# Reading an antibody interface on a hemerythrin-like protein

The target is a hemerythrin-like metal-binding protein from Cyanophyceae, possibly just one domain of it, and the binder is an antibody Fv. Every structure here is a model, so each effect on binding is a prediction, not a measurement.

Target sequence: MNLLVWTTDYESGYASIDQQHQNLLQLLNHLSQAISDRAETDTLQLILNELELETLNHFRDEEKLMGANNYPGYLCHRAAHDNVEREVAKFVAAFATNPDNLNQESLATFSQLILDHICQEDLPMLQSLNSPDPAENELTAANLF

Starting design: VH: QVQLQESGAEVMKPGASVKISCKATGYIFTQYYVEWMKQRPGGGLEYIGEIDPENGETYYNEKFKGKATFTADTSSNTAYMQLSSLTSEDSAVYYCARGPSTLEYWGQGTTLTVSS VL: DIELTQSPATLSVTPGDSVSLSCRASQSGVVSIHWYQQKSHEPPRLLIKYADLLMSGIPSRFSGSGSGTDFTLSINSVETEDFGMYFCGQRDPDLYTFGGGTKLEIK

Predicted starting complex, target first:
């Protein structure tokens, strides 16, 4: 898995959410490095548990934010969270069944799921909440790509 | 070895208040929400609300606003639910569980009986 | 708010029978549901999460299926320890919501 790099394209204007996204990227990179270093199963388990927990708490915080702002896409976004939560649970269970199920290929696939969610669901939602002006919405959408 | 240990059964009179505790062991208490549920005899499960022990933020099901109050003590890894102005409708088993995700870990339940 | 409707309310069976329990959500396109077992005087026990993911330590005779609004818990060859209450549940945006339950009892 290639190093995940935080760039200004990920910036949403919500400092706490931007920090959570950075934490997720750092955890994915940490897990990739630990795999490359052939870390012990217990070490990999600890990083994986932290990744799962950070993901779940991040989604809960976003759901609170969406509810507080009456975000019209809330149900669809919550459904996207449920799908990612299910995939995180499958990833954790696969590791518990056989530690070799956690490798650079499986992590790359999982990392893309997280990145796609951030870029396709979170950033558009956060831009929508920050910027009711159509011109600002267009500018934010251009920054996602 | 995640465990949630609730306080013992309570028998209370109408109009009183009660405080139910939920002591957490085997995990980092401030990293997870504490969820609270009510179950009346022969009835289904009803969600009361939650507390985030890290910052003390709470959410209450509208049905329980004014009835239930959550607190958490990070020095003892214990969450509390206070029920005020008790009536016979409050007679139930009360559970805590670890959130915010699926509810895998539950306390053993606290039976509350409210009778004259 | 999402309502979860479980059917049947009571299911009387003989050990060895295979059974299916239904949970129906009031709205399509919402999150998957989770299945809980509750025996007398015990807290609920999580059996299956996200519709079909069996929890560690749960016998393989339990399985879950469904999507959208219709979800099913299946028990292949019921054993005597399986009798009790079964609830489906989900986290609606800010609320945990539970079905009314299905009682699985000996015939």
């Amino acid at each position: 898995m290639n190093l995940l790099v935080w760039t200004t394209d990920y910036e949403s204007g919500y400092a706490s959410i931007d920090q959570q996204h950075q934490n997720l990227l750092q955890l994915l990179n940490h897990l990739s490095q630990a795999i490359s270093d052939r870390a012990e199963t217990d070490t990999l388990q600890l990083i994986l548990n932290e990744l799962e927990l950070e993901t779940l708490n991040h989604f809960r915080d976003e759901e609170k934010l969406m509810g507080a702002n009456n975000y019209p896409g809330y149900l669809c976004h919550r459904a996207a969270h449920d799908n990612v939560e299910r995939e995180v649970a499958k990833f954790v269970a696969a590791f518990a069944t056989n530690p070799d199920n956690l490798n650079q290929e499986s992590l790359a696939t999982f990392s893309q799921l997280i990145l796609d969610h951030i870029c396709q669901e979170d950033l558009p939602m956060l831009q929508s909440l920050n910027s009711p002006d159509p011109a600002e919405n267009e500018l934010t959408a251009a920054n996602l790509f | 070895q995640v465990q949630l240990q609730e306080s013992g059964a309570e028998v209370m009179k109408p109009g009183a208040s009660v405080k139910i505790s939920c002591k957490a062991t085997g995990y980092i208490f401030t990293q997870y929400y504490v969820e609270w549920m009510k179950q009346r005899p022969g009835g289904g499960l009803e969600y009361i609300g939650e507390i985030d022990p890290e910052n003390g933020e709470t959410y209450y099901n509208e049905k329980f606003k004014g009835k239930a109050t959550f607190t958490a003590d990070t020095s003892s890894n214990t969450a509390y639910m206070q029920l005020s102005s008790l009536t016979s409708e409050d007679s139930a088993v009360y559970y805590c569980a670890r959130g915010p995700s699926t509810l895998e870990y539950w306390g053993q339940g606290t039976t509350l009986t409210v009778s004259s | 708010d999402i309502e979860l409707t479980q059917s049947p309310a009571t299911l009387s069976v003989t050990p060895g029978d295979s059974v299916s329990l239904s949970c129906r959500a009031s709205q399509s396109g919402v999150v998957s549901i989770h299945w809980y077992q509750q025996k007398s005087h015990e807290p609920p026990r999580l059996l299956i999460k996200y519709a079909d993911l069996l929890m560690s330590g749960i016998p393989s005779r339990f399985s879950g299926s469904g999507s959208g609004t219709d979800f099913t818990l299946s028990i292949n060859s019921v054993e005597t320890e399986d009798f009790g209450m079964y609830f489906c549940g989900q986290r609606d945006p800010d609320l945990y919501t539970f079905g009314g339950g299905t009682k699985l009892e000996i015939k």

Numbering runs sequentially along each chain. H: and L: mark the binder's heavy and light chains, and unprefixed residues belong to the target.

The starting Fv lies across a helical, heavily charged surface. In the heavy chain, H:Gln31 and H:Tyr32 rest on Leu53, H:Ser101 touches Leu56, and H:Tyr33 and H:Glu50 meet Arg60. The light chain's CDR-L1 and CDR-L2 cover the stretch from Asp82 to Lys90, while CDR-L3 reaches Arg60, Glu63, Tyr74 and Arg78.

## 1. H:Q31W + L:R91G

H:Gln31, in CDR-H1, lies against Leu53. L:Arg91, in CDR-L3, forms a salt bridge with Glu63 and a backbone hydrogen bond to Arg78, but sits close to the positive charges of Arg60 and Arg78.

Carrying both swaps, the binder is predicted to attach less firmly. The tryptophan still touches only Leu53, and the glycine holds no lasting contact. Losing the arginine's bonds may outweigh any relief from repulsion, though the tryptophan could share the blame.

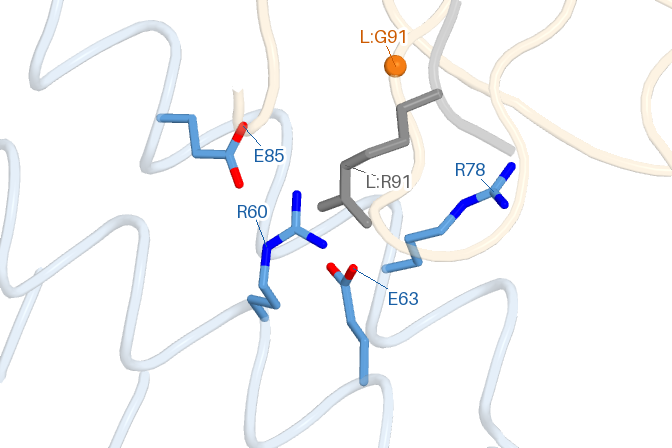
L:R91G near Arg60, Glu63, Arg78 and Glu85, with the old side chain gray, the new one orange and target residues blue. In every panel, a dashed line is a polar contact in that particular model; the text counts only contacts that most of the models share.

## 2. L:Y50L + L:L53V

Both swaps fall in CDR-L2. L:Tyr50 hydrogen-bonds to Glu85 and lies across Glu85, Arg86 and Ala89, while L:Leu53 leans on Lys90.

Introduced into the starting design, the pair severely impairs predicted binding. The Fv no longer settles into a reliable pose, so there are no new contacts to read. Leucine has neither tyrosine's hydroxyl nor its flat face, which suggests a cause without isolating it.

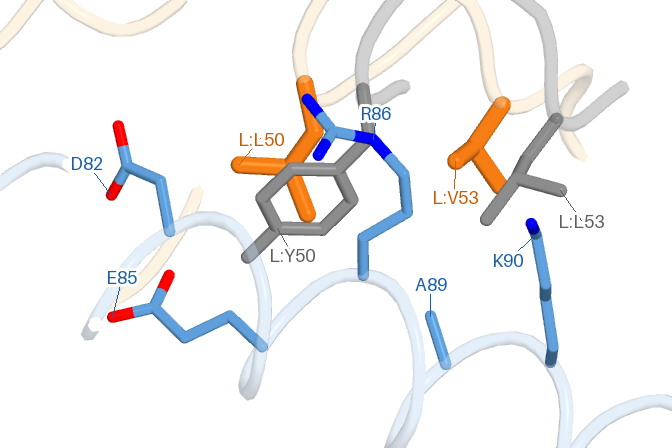
L:Y50L + L:L53V beside Asp82, Glu85, Arg86, Ala89 and Lys90.

## 3. L:L53G + L:R91K

This variant removes the leucine side chain that meets Lys90 and puts lysine in place of the arginine paired with Glu63.

Predicted binding after these swaps is sharply reduced, and the binder's placement becomes uncertain. Lysine keeps the charge, whereas glycine gives up all side-chain packing and may loosen CDR-L2. I suspect the glycine more, on chemical grounds.

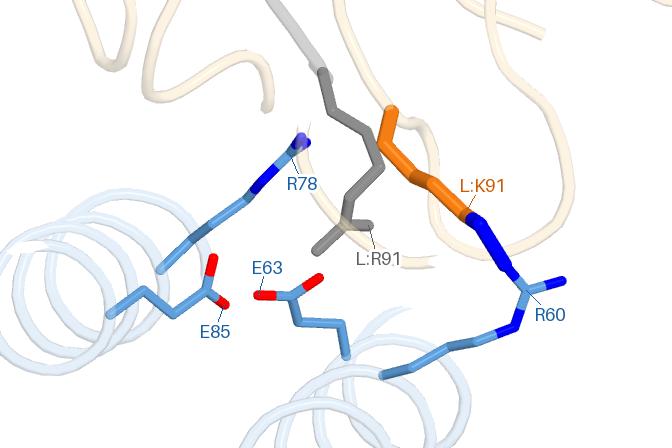
L:R91K with Arg60, Glu63, Arg78 and Glu85.

## 4. L:R91Y

Here L:Arg91 changes alone, giving up its attraction to Glu63 along with its repulsion from Arg60 and Arg78.

If this swap were made, binding would probably be much the same, so the starting design stays. The tyrosine lies against Arg60, hydrogen-bonds to it and keeps the backbone bond to Arg78, while L:Pro93 loses its backbone bond to Arg60. Positive charge seems dispensable here when a large neutral side chain makes contacts of its own.

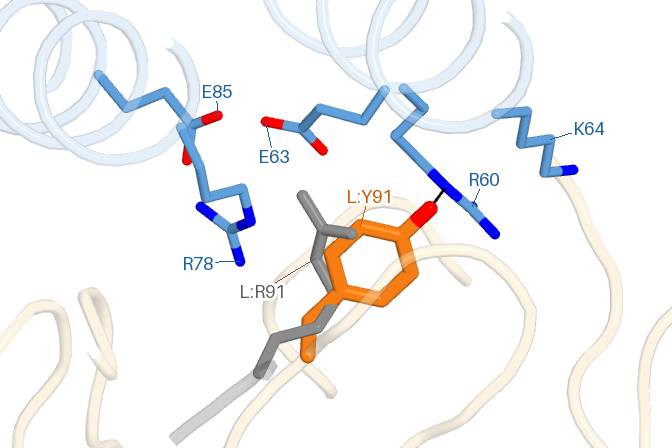
L:R91Y among Arg60, Glu63, Lys64, Arg78 and Glu85.

## 5. L:D92W

L:Asp92, in CDR-L3, has no persistent contact with the target.

The swap is predicted to stabilize the complex, and this becomes the best design so far. The tryptophan spreads over Leu75, Arg78 and Ala79, and the pose shifts. L:Pro93 moves its backbone bond from Arg60 to Arg78 and picks up Leu75, while L:Asp52 loses a salt bridge to Arg86. The likely gain is burial of nonpolar surface that aspartate could not use, and since this is a single swap, the credit is clear.

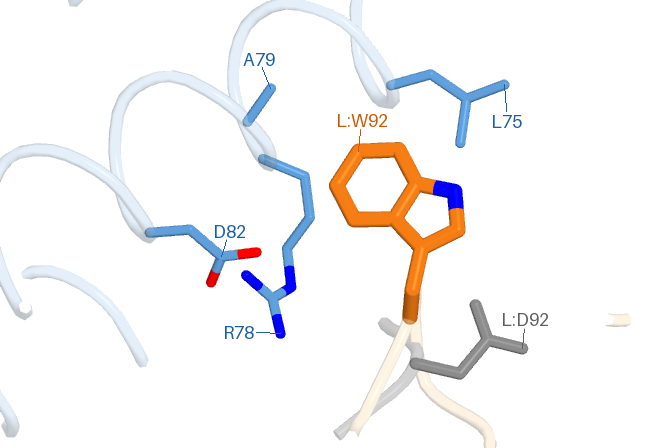
L:D92W with Leu75, Arg78, Ala79 and Asp82.

## 6. H:Y33L

In the shifted pose, H:Tyr33 of CDR-H1 rests against both Arg60 and Lys64.

With leucine there, the binder is expected to hold the target less firmly. It reaches only Arg60, and H:Pro100 loses its own contact with that residue. An aromatic ring probably suits these two long basic side chains better, offering a broad face that also interacts well with cations.

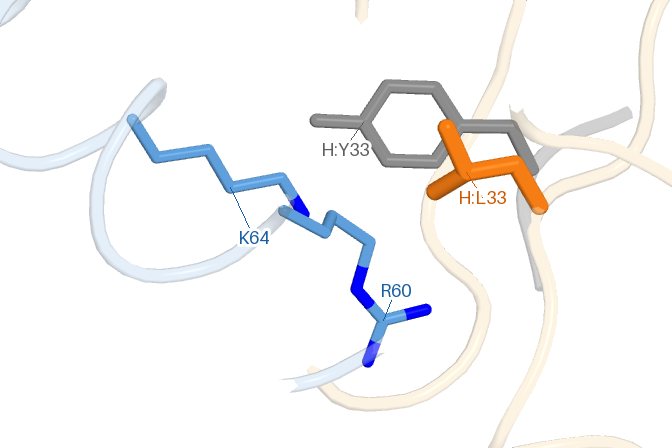
H:Y33L next to Arg60 and Lys64.

## 7. H:S101Y + L:V31S

H:Ser101, in CDR-H3, now hydrogen-bonds to Glu85. L:Val31, in CDR-L1, no longer touches the target consistently.

Swapped into the best design so far, the pair boosts predicted binding, and both are carried forward. H:Tyr101 nestles among Leu56, Phe59, Arg60, Glu63, Arg78 and Glu85, hydrogen-bonding to Glu63 and the backbone of Arg60. L:Ser31 only grazes Asp82, though neighboring L:Ser32 gains a hydrogen bond to it. Filling that central space is an appealing explanation, but the two swaps cannot be separated here.

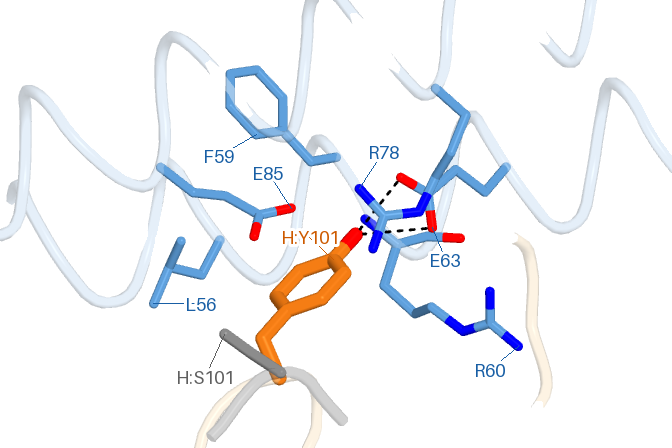
H:S101Y surrounded by Leu56, Phe59, Arg60, Glu63, Arg78 and Glu85.

## 8. H:Y33P + L:L53A

H:Tyr33 lies on Arg60 and Lys64 and hydrogen-bonds to the latter. L:Leu53 covers Ala89 and Lys90.

Binding after these swaps is reduced in the prediction. The proline keeps only Arg60 and the alanine only Ala89, so both lysine contacts go. New salt bridges, from H:Asp52 to Arg60 and L:Lys49 to Glu52, evidently do not compensate. The proline echoes the leucine of variant 6, though either shortened side chain could contribute.

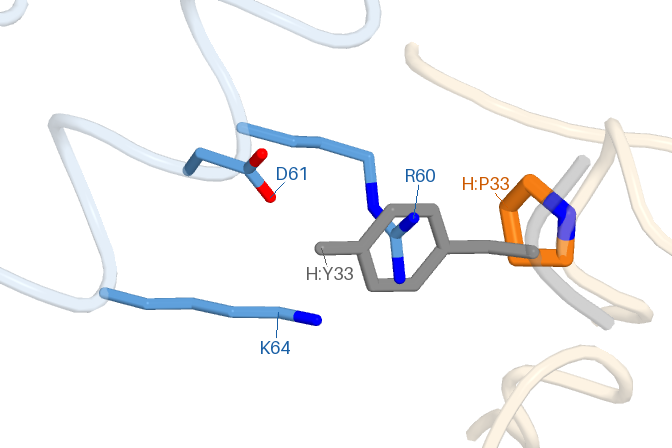
H:Y33P with Arg60, Asp61 and Lys64.

## 9. H:N55R + L:Y50R

H:Asn55, in CDR-H2, just brushes Lys64. L:Tyr50 still bonds to Glu85 and covers Arg86 and Ala89.

If both became arginine, binding would probably be badly compromised, and the model offers no dependable pose. Each swap puts a positive charge near a basic target residue, Lys64 or Arg86. This is also the second collapse involving loss of L:Tyr50, although both came with a companion swap.

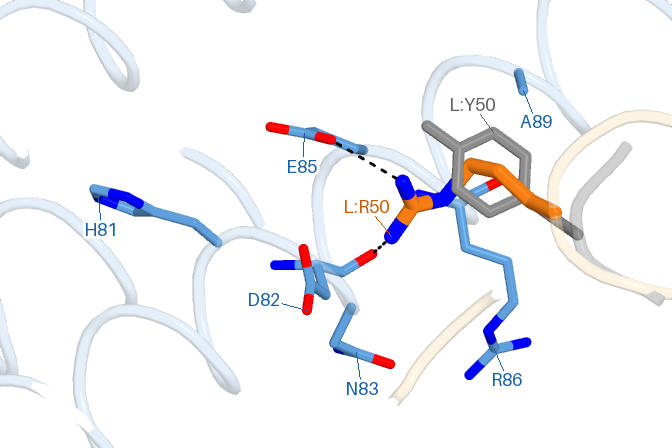
L:Y50R near His81, Asp82, Asn83, Glu85, Arg86 and Ala89.

## 10. L:V30Q + L:R91K

L:Val30, in CDR-L1, skims Ala79 and Asp82. L:Arg91 remains near Arg60 and keeps its backbone bond to Arg78, but no longer pairs with Glu63.

The modeled complex is about as stable as before, and neither swap is kept. The glutamine settles on Ala79, and the lysine reproduces the arginine's contacts. That tolerance points toward L:L53G as the trouble in variant 3, although the surrounding design has since changed.

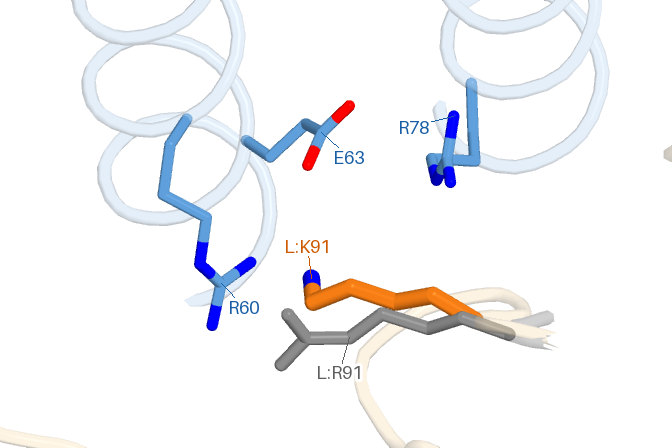
L:R91K alongside Arg60, Glu63 and Arg78.

## 11. H:P100V + L:D52E

H:Pro100, in CDR-H3, touches Arg60. L:Asp52, in CDR-L2, has no regular partner on the target.

Carrying these swaps, the binder is predicted to attach more firmly, making this the best design so far. The valine reaches Leu56 as well as Arg60, while the glutamate barely reaches Lys90. H:Glu35 gains a salt bridge to Arg60 as L:Asp94 loses one. Extra hydrophobic contact with Leu56 plausibly helps, but neither swap is tested alone.

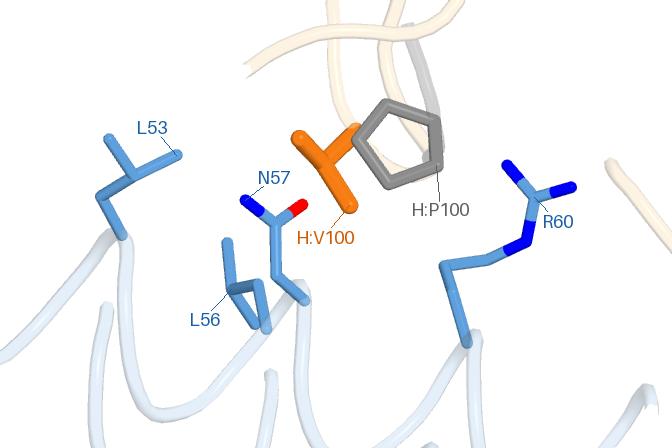
H:P100V with Leu53, Leu56, Asn57 and Arg60.

## 12. H:E54K + L:L53V

H:Glu54, in CDR-H2, makes no sustained target contact, and L:Leu53 sits on Ala89 and Lys90.

Added to the best design so far, the pair does not appreciably alter predicted binding and is set aside. The lysine only brushes Asp61, and the valine keeps both of leucine's contacts. Valine therefore looks adequate here, which makes L:Y50L the likelier cause of the collapse in variant 2.

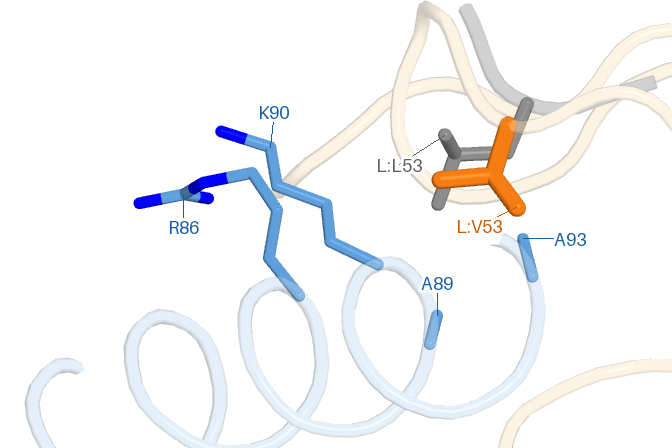
L:L53V facing Arg86, Ala89, Lys90 and Ala93.

## 13. H:Q31R

H:Gln31 rests on Leu53 and now makes a backbone hydrogen bond to Asn57.

Predicted binding after the swap is essentially unchanged, so glutamine stays. The arginine preserves both contacts and adds salt bridges to the target's Glu50 and Glu54. Ion pairs at the edge of an interface often barely repay the cost of shedding water and ordering long side chains, which may be the case here.

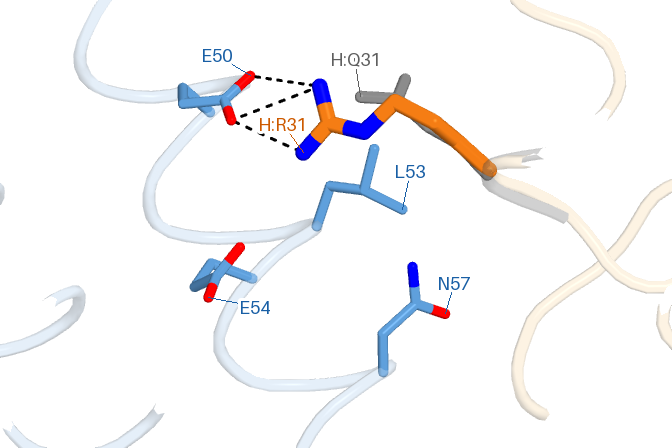
H:Q31R with the target's Glu50, Leu53, Glu54 and Asn57.

## 14. L:G29V + L:R91S

L:Gly29, in CDR-L1, makes glancing contact with Ala79. L:Arg91 sits near Arg60, its backbone bonded to Arg78.

If these swaps were made, binding would probably suffer. The valine finds no stable contact. The serine keeps the backbone bond, but L:Pro93 loses both Leu75 and its own bond to Arg78. As with glycine in variant 1, a small residue at L:91 may leave CDR-L3 poorly supported, though replacing L:Gly29 could also strain its loop.

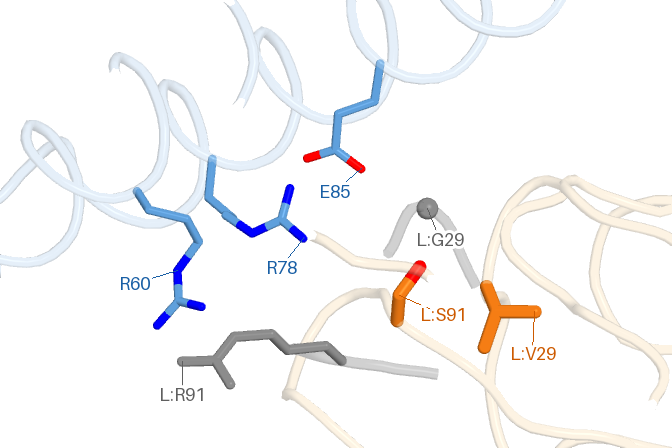
L:G29V + L:R91S, shown with Arg60, Arg78 and Glu85.

## 15. H:L103F + L:L53V

H:Leu103, in CDR-H3, does not engage the target, whereas L:Leu53 contacts Ala89 and Lys90.

The pair is expected to leave the stability of the complex about where it was, and is not adopted. The phenylalanine finds no partner either, and valine again covers both residues. Added bulk seems to offer little where it does not reach the target.

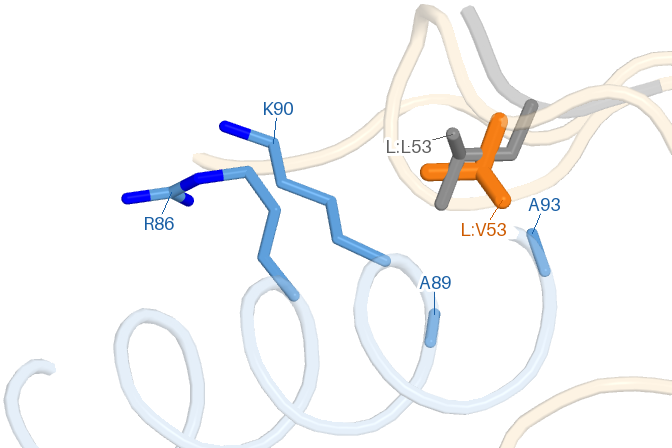
L:L53V with Arg86, Ala89, Lys90 and Ala93.

## 16. L:P93E + L:D94L

In CDR-L3, L:Pro93 lies against Tyr74, Leu75 and Arg78, with a backbone bond to Arg78. L:Asp94 has only marginal contact with Tyr74.

With both swaps, the binder is predicted to attach more weakly. The glutamate retains only Tyr74. The leucine reaches Arg60 and Lys64, but H:Glu35 loses its salt bridge to Arg60, and H:Tyr33 and H:Asp52 lose their bonds to Lys64. The cost may come from losing proline's snug fit, from leucine intruding on those polar pairings, or both.

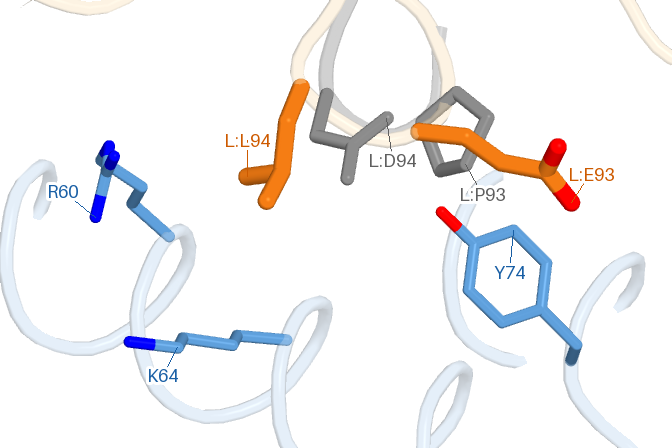
L:P93E + L:D94L near Arg60, Lys64 and Tyr74, with the old binder laid onto the new pose.

## 17. H:Y101S + L:W92F

H:Tyr101 fills the space between Leu56, Phe59, Arg60, Glu63, Arg78 and Glu85. L:Trp92 covers Leu75, Arg78 and Ala79.

Swapped into the best design so far, the pair makes little difference to predicted binding and is not retained. Phenylalanine covers the same patch as tryptophan, but the serine keeps only Leu56. H:Val100 picks up Asn57 and a backbone bond to Arg60, which may compensate. The contacts do not fully explain this result, and it cautions against crediting variant 7 to the tyrosine alone.

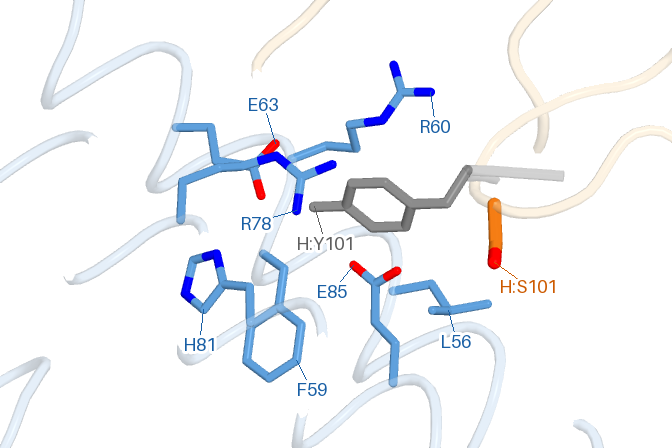
H:Y101S amid Leu56, Phe59, Arg60, Glu63, Arg78, His81 and Glu85.

## The final design

The best design overall is variant 11, which carries H:P100V + H:S101Y + L:V31S + L:D52E + L:D92W. It is predicted to bind far better than the starting Fv, with a confidently modeled interface.

Final sequence: VH: QVQLQESGAEVMKPGASVKISCKATGYIFTQYYVEWMKQRPGGGLEYIGEIDPENGETYYNEKFKGKATFTADTSSNTAYMQLSSLTSEDSAVYYCARGVYTLEYWGQGTTLTVSS VL: DIELTQSPATLSVTPGDSVSLSCRASQSGVSSIHWYQQKSHEPPRLLIKYAELLMSGIPSRFSGSGSGTDFTLSINSVETEDFGMYFCGQRWPDLYTFGGGTKLEIK

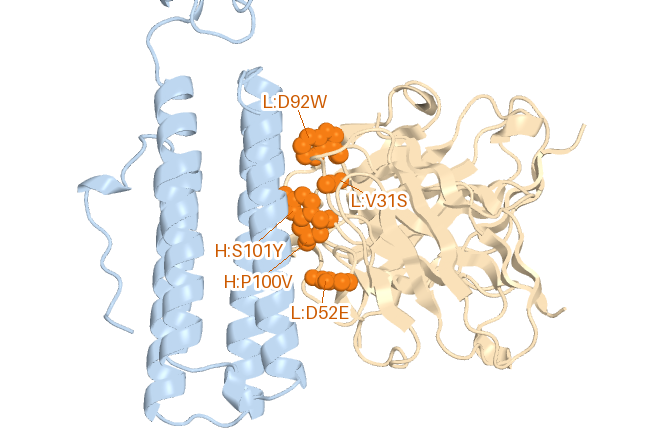
The final complex, with the target pale blue, the binder pale orange and side chains that differ from the start as orange spheres.

## What this target wants from a binder

The predictions favor broad side chains laid over the target's nonpolar patches and the long stems of its charged residues. The clearest case is an aromatic at L:92 covering Leu75, Arg78 and Ala79, with proline beside it at L:93. Tyrosine is favored at H:33, against Arg60 and Lys64, and apparently at L:50, against Glu85, Arg86 and Ala89.

Leucine or valine serves at L:53, and a long or bulky residue, not necessarily charged, at L:91. Valine at H:100 and tyrosine at H:101 fit well around Leu56, though neither is shown to be essential. In the final model, acidic residues at H:35, H:50, H:52 and H:57 pair with Arg60 and Lys64, and L:Ser32 bonds to Asp82 and Arg86.

The predictions argue against replacing the tyrosine at H:33 and, less conclusively because the swaps came in pairs, against replacing L:Tyr50 or L:Pro93, shrinking L:53 or L:91 to a very small residue, and adding positive charge beside Lys64 or Arg86. Extra salt bridges at the rim, or bulk that never reaches the target, bring no predicted gain.